# Side-chain substitutions in a minibinder against a DUF6966 protein

The target is a DUF6966 domain-containing protein from Bacteroidales; the sequence used here may represent just one domain of it.

Target sequence: MEKEIRKILLEIIELLEIVGEYNWTTTLKRLYADNVSPQKDWLRKIKSLFGGMGSFTDLVLMRNGIFCIDENNKLDQLRDRLYNRMAQSFVELNNSEKSQ

Starting binder, a helical miniprotein of 86 residues: MKLSEKELKRKMEEIMLFIRVVVLASGDEELKEEFYKVDRDFKEKGKNRETIKKSIKKAEKLVEKIGNPKLKKKKAEIFKALREAA

This is the structural model for those sequences.
Amino acid sequence: MEKEIRKILLEIIELLEIVGEYNWTTTLKRLYADNVSPQKDWLRKIKSLFGGMGSFTDLVLMRNGIFCIDENNKLDQLRDRLYNRMAQSFVELNNSEKSQ
Amino acid sequence: MKLSEKELKRKMEEIMLFIRVVVLASGDEELKEEFYKVDRDFKEKGKNRETIKKSIKKAEKLVEKIGNPKLKKKKAEIFKALREAA
Repeated sequence: MEKEIRKILLEIIELLEIVGEYNWTTTLKRLYADNVSPQKDWLRKIKSLFGGMGSFTDLVLMRNGIFCIDENNKLDQLRDRLYNRMAQSFVELNNSEKSQ
Repeated sequence: MKLSEKELKRKMEEIMLFIRVVVLASGDEELKEEFYKVDRDFKEKGKNRETIKKSIKKAEKLVEKIGNPKLKKKKAEIFKALREAA
């Protein structure tokens, strides 16, 4: 579960670097490399990427003033995967805490 | 004059990115939510010429709500070209 989220984060980072989009890469790399935060705190940091106006969900990829159509389609797919996996991880973590 | 189905889908993808930028620049959260509904519907259902045409109409209705006079000419050009190419 944590491994799959890190894989998705890495795919996003690599995609952003290919198109030269660096505004979000520092934040994403920090989340990718974080292996010391408690899992629930880590998931909350990932959830914060999906905030309101101006958040990571609003990012549109352009290169030299031209829309990167394929890359934007890929980014949409990756953001959907990240959100769904993060949401599932919260459910699983909360269920594990109840069983204690 | 007429685009192939693949070319039509590609053109619609480009136009949806343009609309996304305009909606985000508006600062209107309700338009943003409506945009994502139209975009999701297009991505899920826009598999052939007929369903792409339906998505074009939904996108046109969305753009009419934006009300930006600088977009008025660009809007007319974009959707006229799409309808003629479809």

The site on the target combines loop residues (Gly51, Gly52, Met53, Ser55, Leu59, Val60 and Phe67) with helical ones (Thr57, Asp58, Ile69, Asp70, Asn72, Asn73, Asp76 and Arg79). All structures and binding outcomes below come from computation, and none has been measured.

Each mutant is made from, and compared with, the incumbent, meaning the best design so far. Substitutions are always in the binder.

## 1. Y36G

Tyr36, on binder helix 2, only grazes target Thr57 and Asp58. Replacing it with glycine is predicted to be strongly deleterious, so the starting design stays.

The model cannot place this mutant reliably on the target. The tyrosine may matter more than its light contacts suggest, and flexible glycine may also weaken the helix.

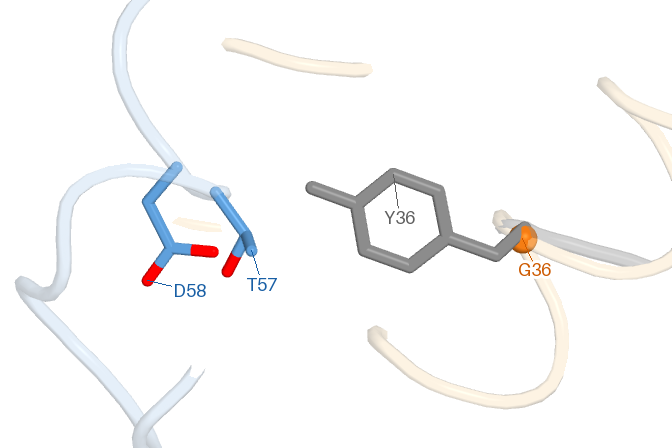
Y36G laid onto the earlier design's pose, with the old side chain in gray, the new residue in orange and target Thr57 and Asp58 in blue. Each close-up shows one of several predicted models, with close polar atoms joined by dashes; the discussion ignores those that don't recur across predictions.

## 2. R20K

Arg20, on binder helix 1, rests on target Val60 and forms a salt bridge with Asp76, but lies near the like charge of Arg79. The lysine mutant ranks higher and becomes the incumbent.

Lys20 gives up the salt bridge, hydrogen-bonds to the backbone of target Thr57 and packs against Asp58 and Val60, still near Arg79. Binder Lys32 also gains a hydrogen bond to the backbone of target Gly52. These new contacts probably outweigh the lost ion pair.

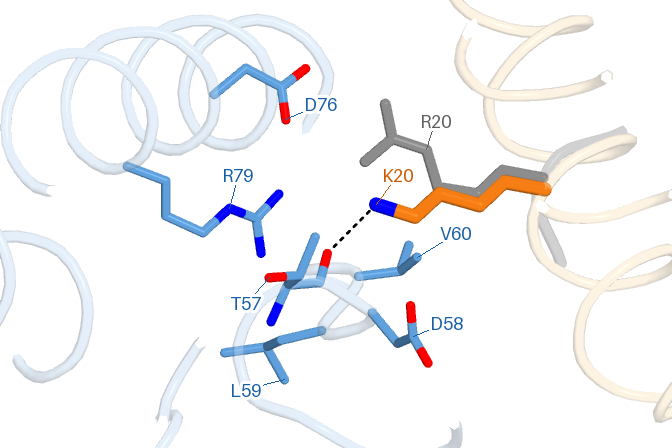
R20K with target Thr57, Asp58, Val60, Asp76 and Arg79.

## 3. L24V

Leu24 of helix 1 lies against target Asp58. With valine here, the binder is more likely to bind, by the model, and the substitution is carried forward.

Val24 touches the same aspartate. Elsewhere, binder Lys32 shifts its packing from target Met53 to Asp58, and binder Lys43 settles against target Asp76. Any benefit may come from these adjustments, since the local contact does not explain it.

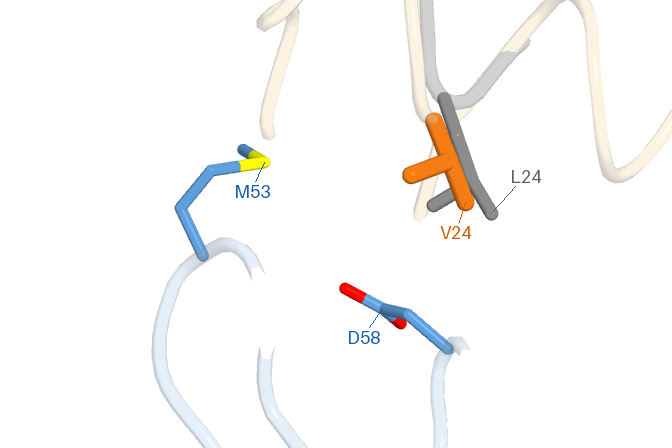
L24V with target Met53 and Asp58.

## 4. E13F

In the incumbent, Glu13 of helix 1 touches target Ile69 and hydrogen-bonds to Asn73. Phenylalanine in its place ranks lower and is not kept.

The ring spreads over target Ile69, Asn72, Asn73 and Asp76, but the hydrogen bond disappears and binder Leu17 loses contact with Ile69. The broader packing apparently fails to repay those losses.

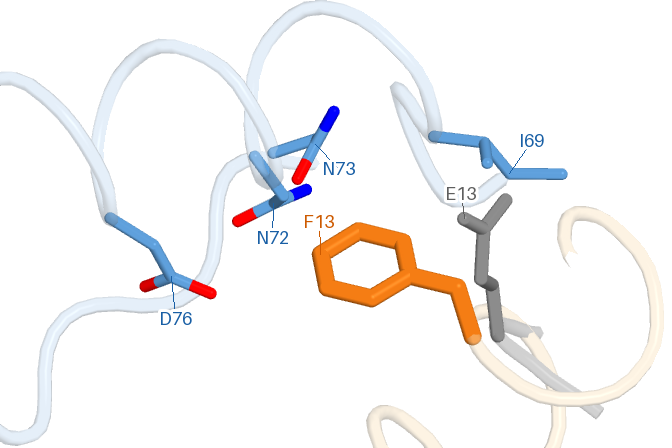
E13F with target Ile69, Asn72, Asn73 and Asp76.

## 5. L17V

Leu17 of helix 1 nestles among target Phe67, Ile69 and Asn72. By the model, the valine mutant is far less likely to bind, and the incumbent stands.

Val17 retains target Phe67 and Ile69 but no longer reaches Asn72. Shorter and branched closer to the backbone, valine probably underfills this patch.

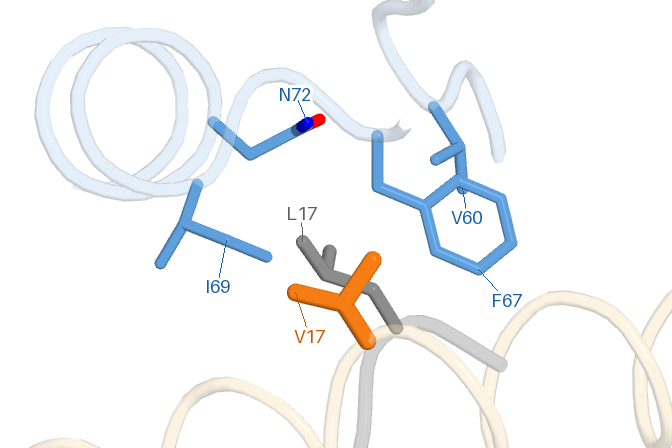
L17V with target Val60, Phe67, Ile69 and Asn72.

## 6. K32F

Lys32 of helix 2 hydrogen-bonds to the backbone of target Gly52 and lies along Asp58, with which it forms a salt bridge. A change to phenylalanine is predicted to be deleterious, so lysine stays.

Phe32 touches target Met53 and Asp58 but can make neither polar interaction. Binder Tyr36 also loses a hydrogen bond to Asp58 that it has in the incumbent. The likely cost is covering a carboxylate while removing its partners.

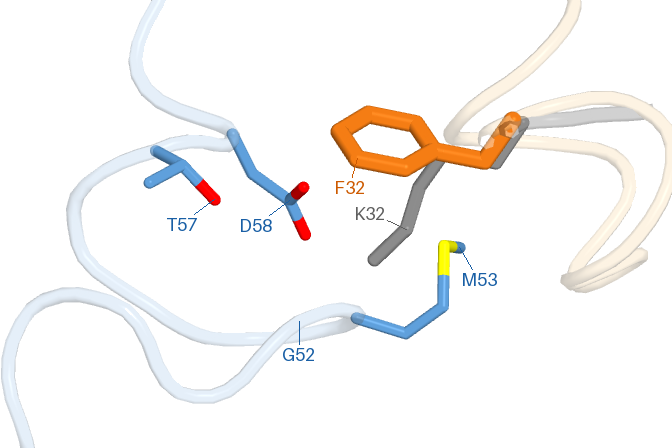
K32F with target Gly52, Met53, Thr57 and Asp58.

## 7. K43Y

Lys43, further along helix 2, leans on target Asp76 and pairs with its charge. The tyrosine mutant ranks far lower and is set aside.

No dependable bound arrangement emerges, so its contacts cannot be read. Losing the salt bridge is a plausible cause, especially as binder position 20 no longer supplies one to this aspartate, though the ring's bulk could also contribute.

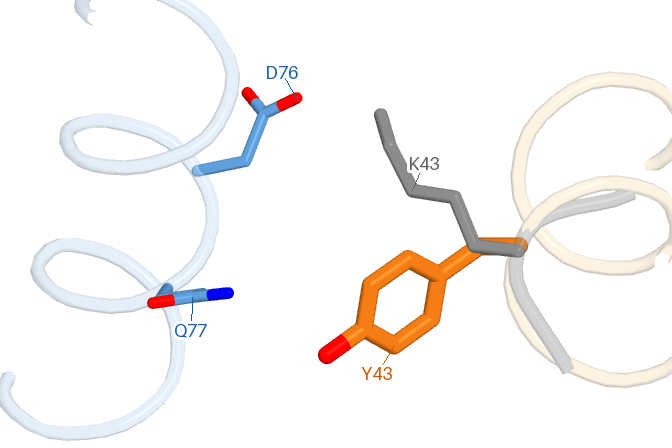
K43Y laid onto the earlier design's pose, with target Asp76 and Gln77.

## 8. K32Y

Tyrosine now replaces binder Lys32, the partner of the target's Gly52 backbone and Asp58 carboxylate. The substitution is predicted to be neutral, leaving the incumbent in place.

Tyr32 keeps the backbone bond, hydrogen-bonds to target Thr57 and Asp58, and covers Gly52, Met53 and Asp58. Binder Tyr36 again loses its bond to Asp58. Tyrosine differs from phenylalanine only by a hydroxyl, which suggests that hydrogen bonding can compensate for the missing charge.

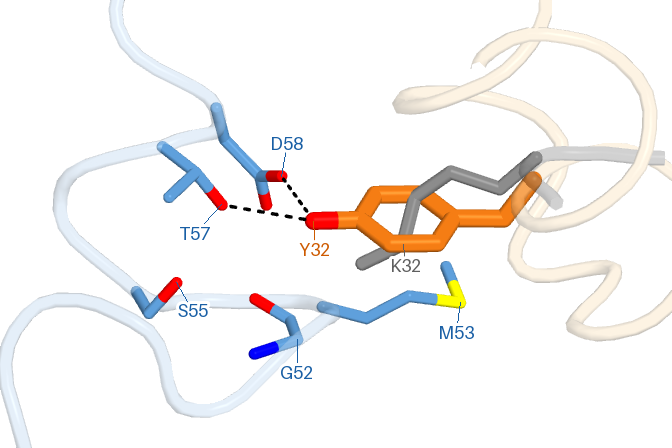
K32Y with target Gly52, Met53, Thr57 and Asp58.

## 9. E29Q

Glu29, early in helix 2, sits against target Met53. Its uncharged counterpart, glutamine, ranks about the same and is not adopted.

Gln29 only brushes the methionine, while binder Lys32 regains contact with it. One change may offset the other, and the negative charge seems dispensable.

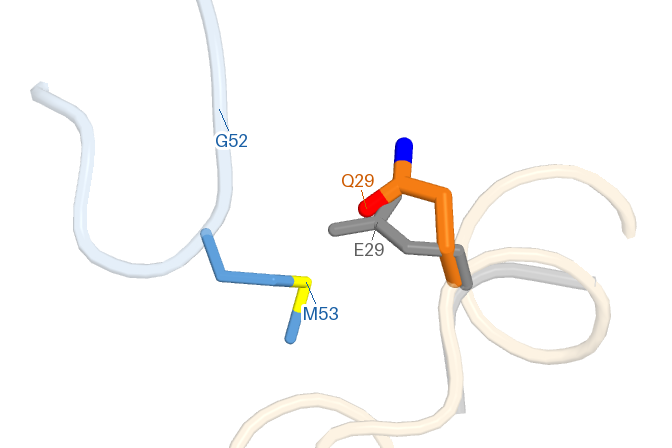
E29Q with target Gly52 and Met53.

## 10. K32R

Binder Lys32, still engaging target Gly52 and Asp58, is exchanged for arginine. This is predicted to be beneficial, and the mutant takes over as incumbent.

Arg32 preserves the salt bridge to target Asp58, hydrogen-bonds to the backbones of Gly51 and Gly52, and lies against Gly52, Met53 and Asp58. Its flat guanidinium group probably succeeds by combining lysine's charge with a broader surface and more hydrogen-bond donors.

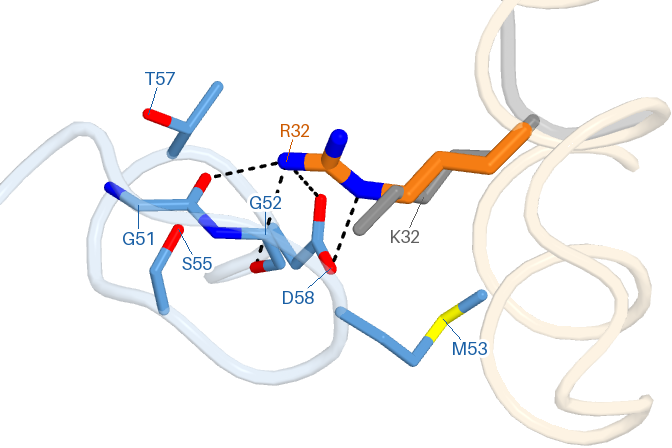
K32R with target Gly51, Gly52, Met53 and Asp58.

## 11. E13Y

Binder Glu13 now contacts the target only through its hydrogen bond to Asn73. Tyrosine makes the design less likely to bind, by the model, so glutamate remains.

Tyr13 rests on target Ile69 without bonding to Asn73. Both aromatic substitutions here sacrifice that bond, a plausible shared reason for their outcomes.

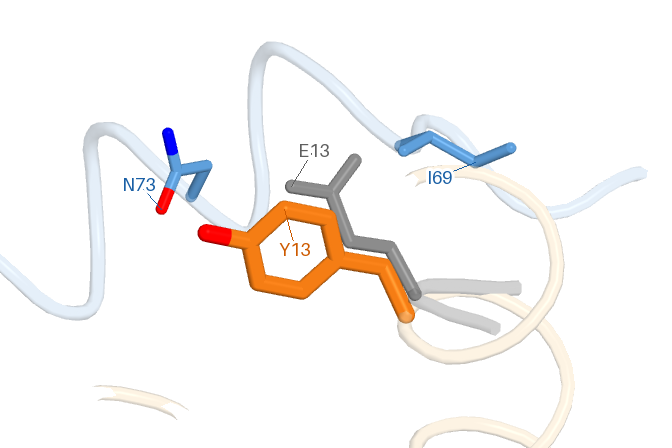
E13Y with target Ile69 and Asn73.

## 12. A76S

The binder's Ala76, on helix 4, has no persistent contact with the target. The serine mutant ranks about level with the incumbent and is not retained.

Ser76 makes no lasting contact either, and a small change outside the interface would be expected to matter little.

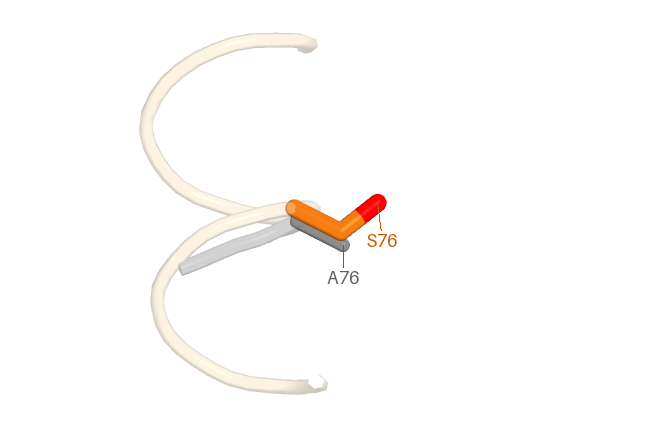
A76S, with no target residue close enough to be drawn.

## 13. K20H

Binder Lys20 hydrogen-bonds to the backbone of target Thr57 and touches Asp58 and Val60, near Arg79. Histidine here is predicted to be deleterious and is dropped.

His20 keeps the packing but bonds to target Asp58 instead. Binder Leu17 gains contact with target Val60 and binder Arg32 bonds to target Thr57, while binder Lys43 loses its packing against target Asp76. Of the residues tried at position 20, only lysine bonds to the Thr57 backbone, which may explain its advantage.

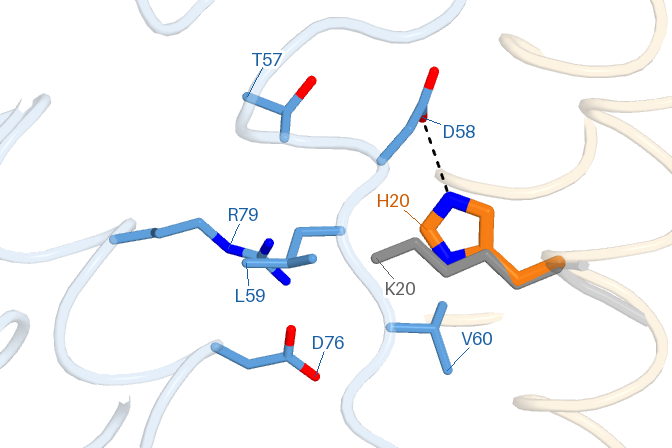
K20H with target Thr57, Asp58, Val60, Asp76 and Arg79.

## 14. F18R

Phe18 of helix 1 lies against target Phe67. The arginine mutant ranks higher, making it the new incumbent.

Arg18 packs against the same ring, so the contacts alone do not explain the gain. Arginine can interact favorably with an aromatic face, and its charge may suit this acidic site, but both explanations are conjecture.

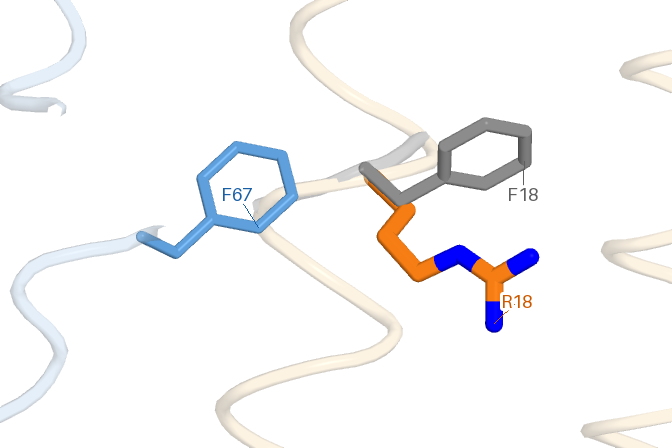
F18R with target Phe67.

## 15. Y36R

In this incumbent, binder Tyr36 rests on target Thr57 and hydrogen-bonds to its backbone and to Asp58. With arginine instead, the model finds the design less likely to bind, and tyrosine is retained.

Arg36 makes no stable target contact, although binder Arg32 gains hydrogen bonds to target Ser55 and Thr57. Together with the glycine mutant, this suggests that the tyrosine's ring and hydroxyl do specific work.

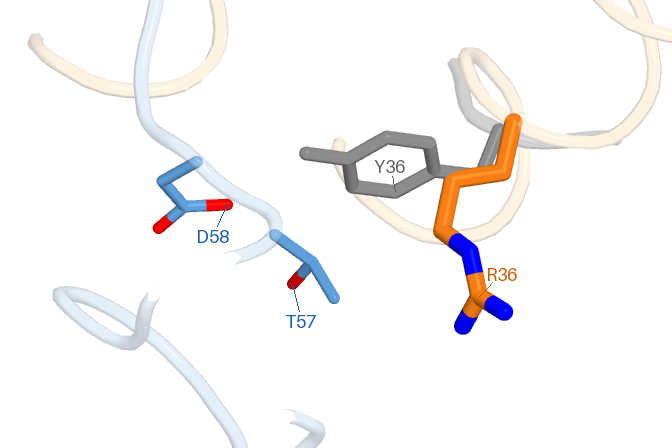
Y36R with target Thr57 and Asp58.

## 16. D39E

Asp39 of helix 2 sits near another negative charge, target Asp76. Lengthening it to glutamate is predicted to be neutral, and the incumbent is unchanged.

Glu39 remains close to that aspartate, so any repulsion presumably persists.

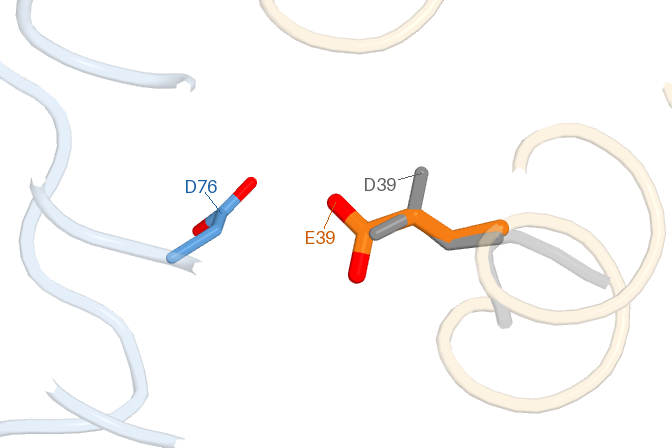
D39E with target Asp76.

## 17. L17W

Binder Leu17, in contact with target Phe67, Ile69 and Asn72, becomes tryptophan. The mutant ranks far lower, so leucine stays.

Trp17 keeps target Phe67 and Asn72 and reaches Val60, but loses Ile69. Since a smaller and a larger hydrophobic residue both fare badly, this position appears to select for shape.

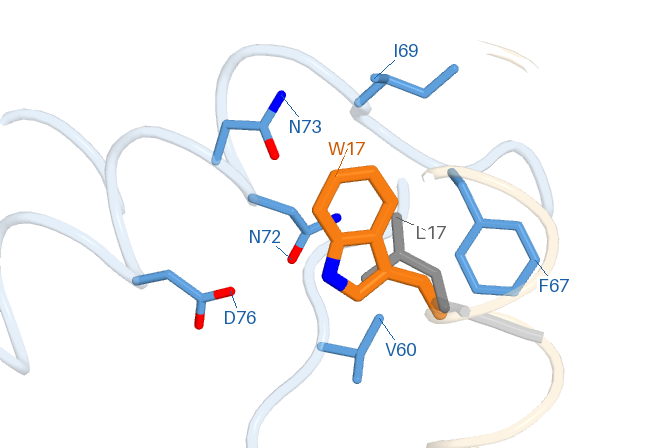
L17W with target Val60, Phe67, Ile69 and Asn72.

## 18. V24L

Binder Val24 now touches target Met53 and Asp58, and this substitution restores the starting leucine. By the model, the mutant is about as likely to bind as the incumbent, which keeps its valine.

Leu24 touches the same residues. Valine's earlier advantage may depend on its surroundings, which now include K32R and F18R; the contacts do not settle the question.

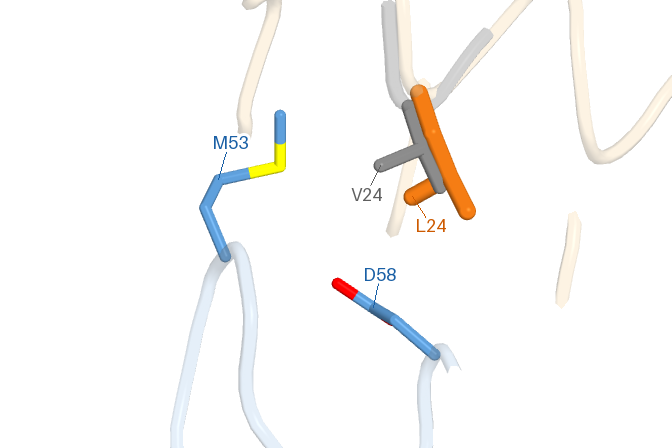
V24L with target Met53 and Asp58.

## 19. D28V

Asp28, in the loop before binder helix 2, makes only glancing contact with target Met53. Valine is predicted to be neutral and is not carried forward.

Val28 likewise just skims the methionine, probably too lightly for its hydrophobic surface to count.

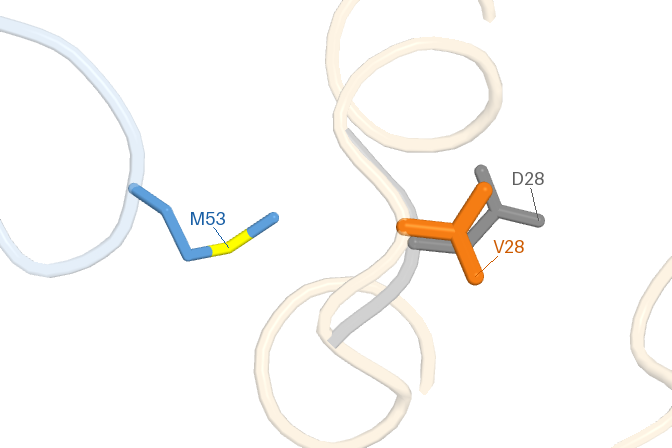
D28V with target Met53.

## What the target wants from a binder

The best design overall is mutant 14, which carries F18R, R20K, L24V and K32R. It ranks far higher than the start, and its interface is predicted with confidence.

Final sequence: MKLSEKELKRKMEEIMLRIKVVVVASGDEELREEFYKVDRDFKEKGKNRETIKKSIKKAEKLVEKIGNPKLKKKKAEIFKALREAA

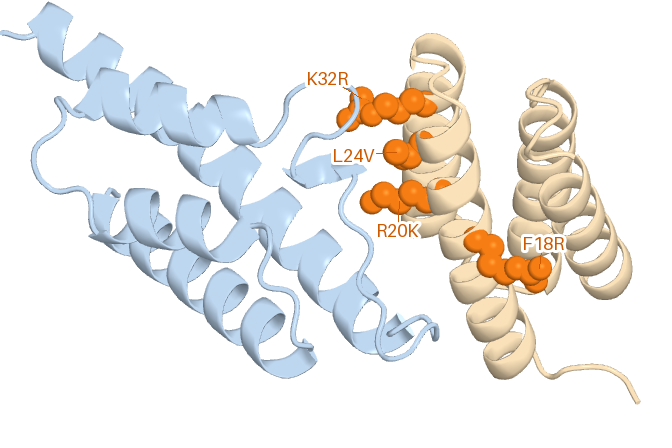
The whole final complex, with the target in pale blue, the binder in pale orange and side chains that differ from the start as orange spheres.

On binder helix 1, the predictions favor leucine at position 17, fitted against target Phe67, Ile69 and Asn72, and arginine over phenylalanine at 18. They prefer lysine at 20, where it reaches the backbone of target Thr57, and accept valine or leucine at 24 in the final setting. Binder Arg10, Glu14 and Val21 also pack against the target's hydrophobic residues, with Arg10 pairing with target Asp70, but these positions are untested.

On helix 2, the predictions favor polar partners for the target's backbone and aspartates: arginine at 32 for Gly51, Gly52 and Asp58, tyrosine at 36 for Thr57 and Asp58, and lysine at 43 for Asp76.

They disfavor shrinking or enlarging binder Leu17, placing aromatic rings at 13 or 43, putting histidine at 20, removing hydrogen-bond donors at 32, and replacing Tyr36 with glycine or arginine. The substitutions tried at binder positions 28, 29, 39 and 76 make little predicted difference.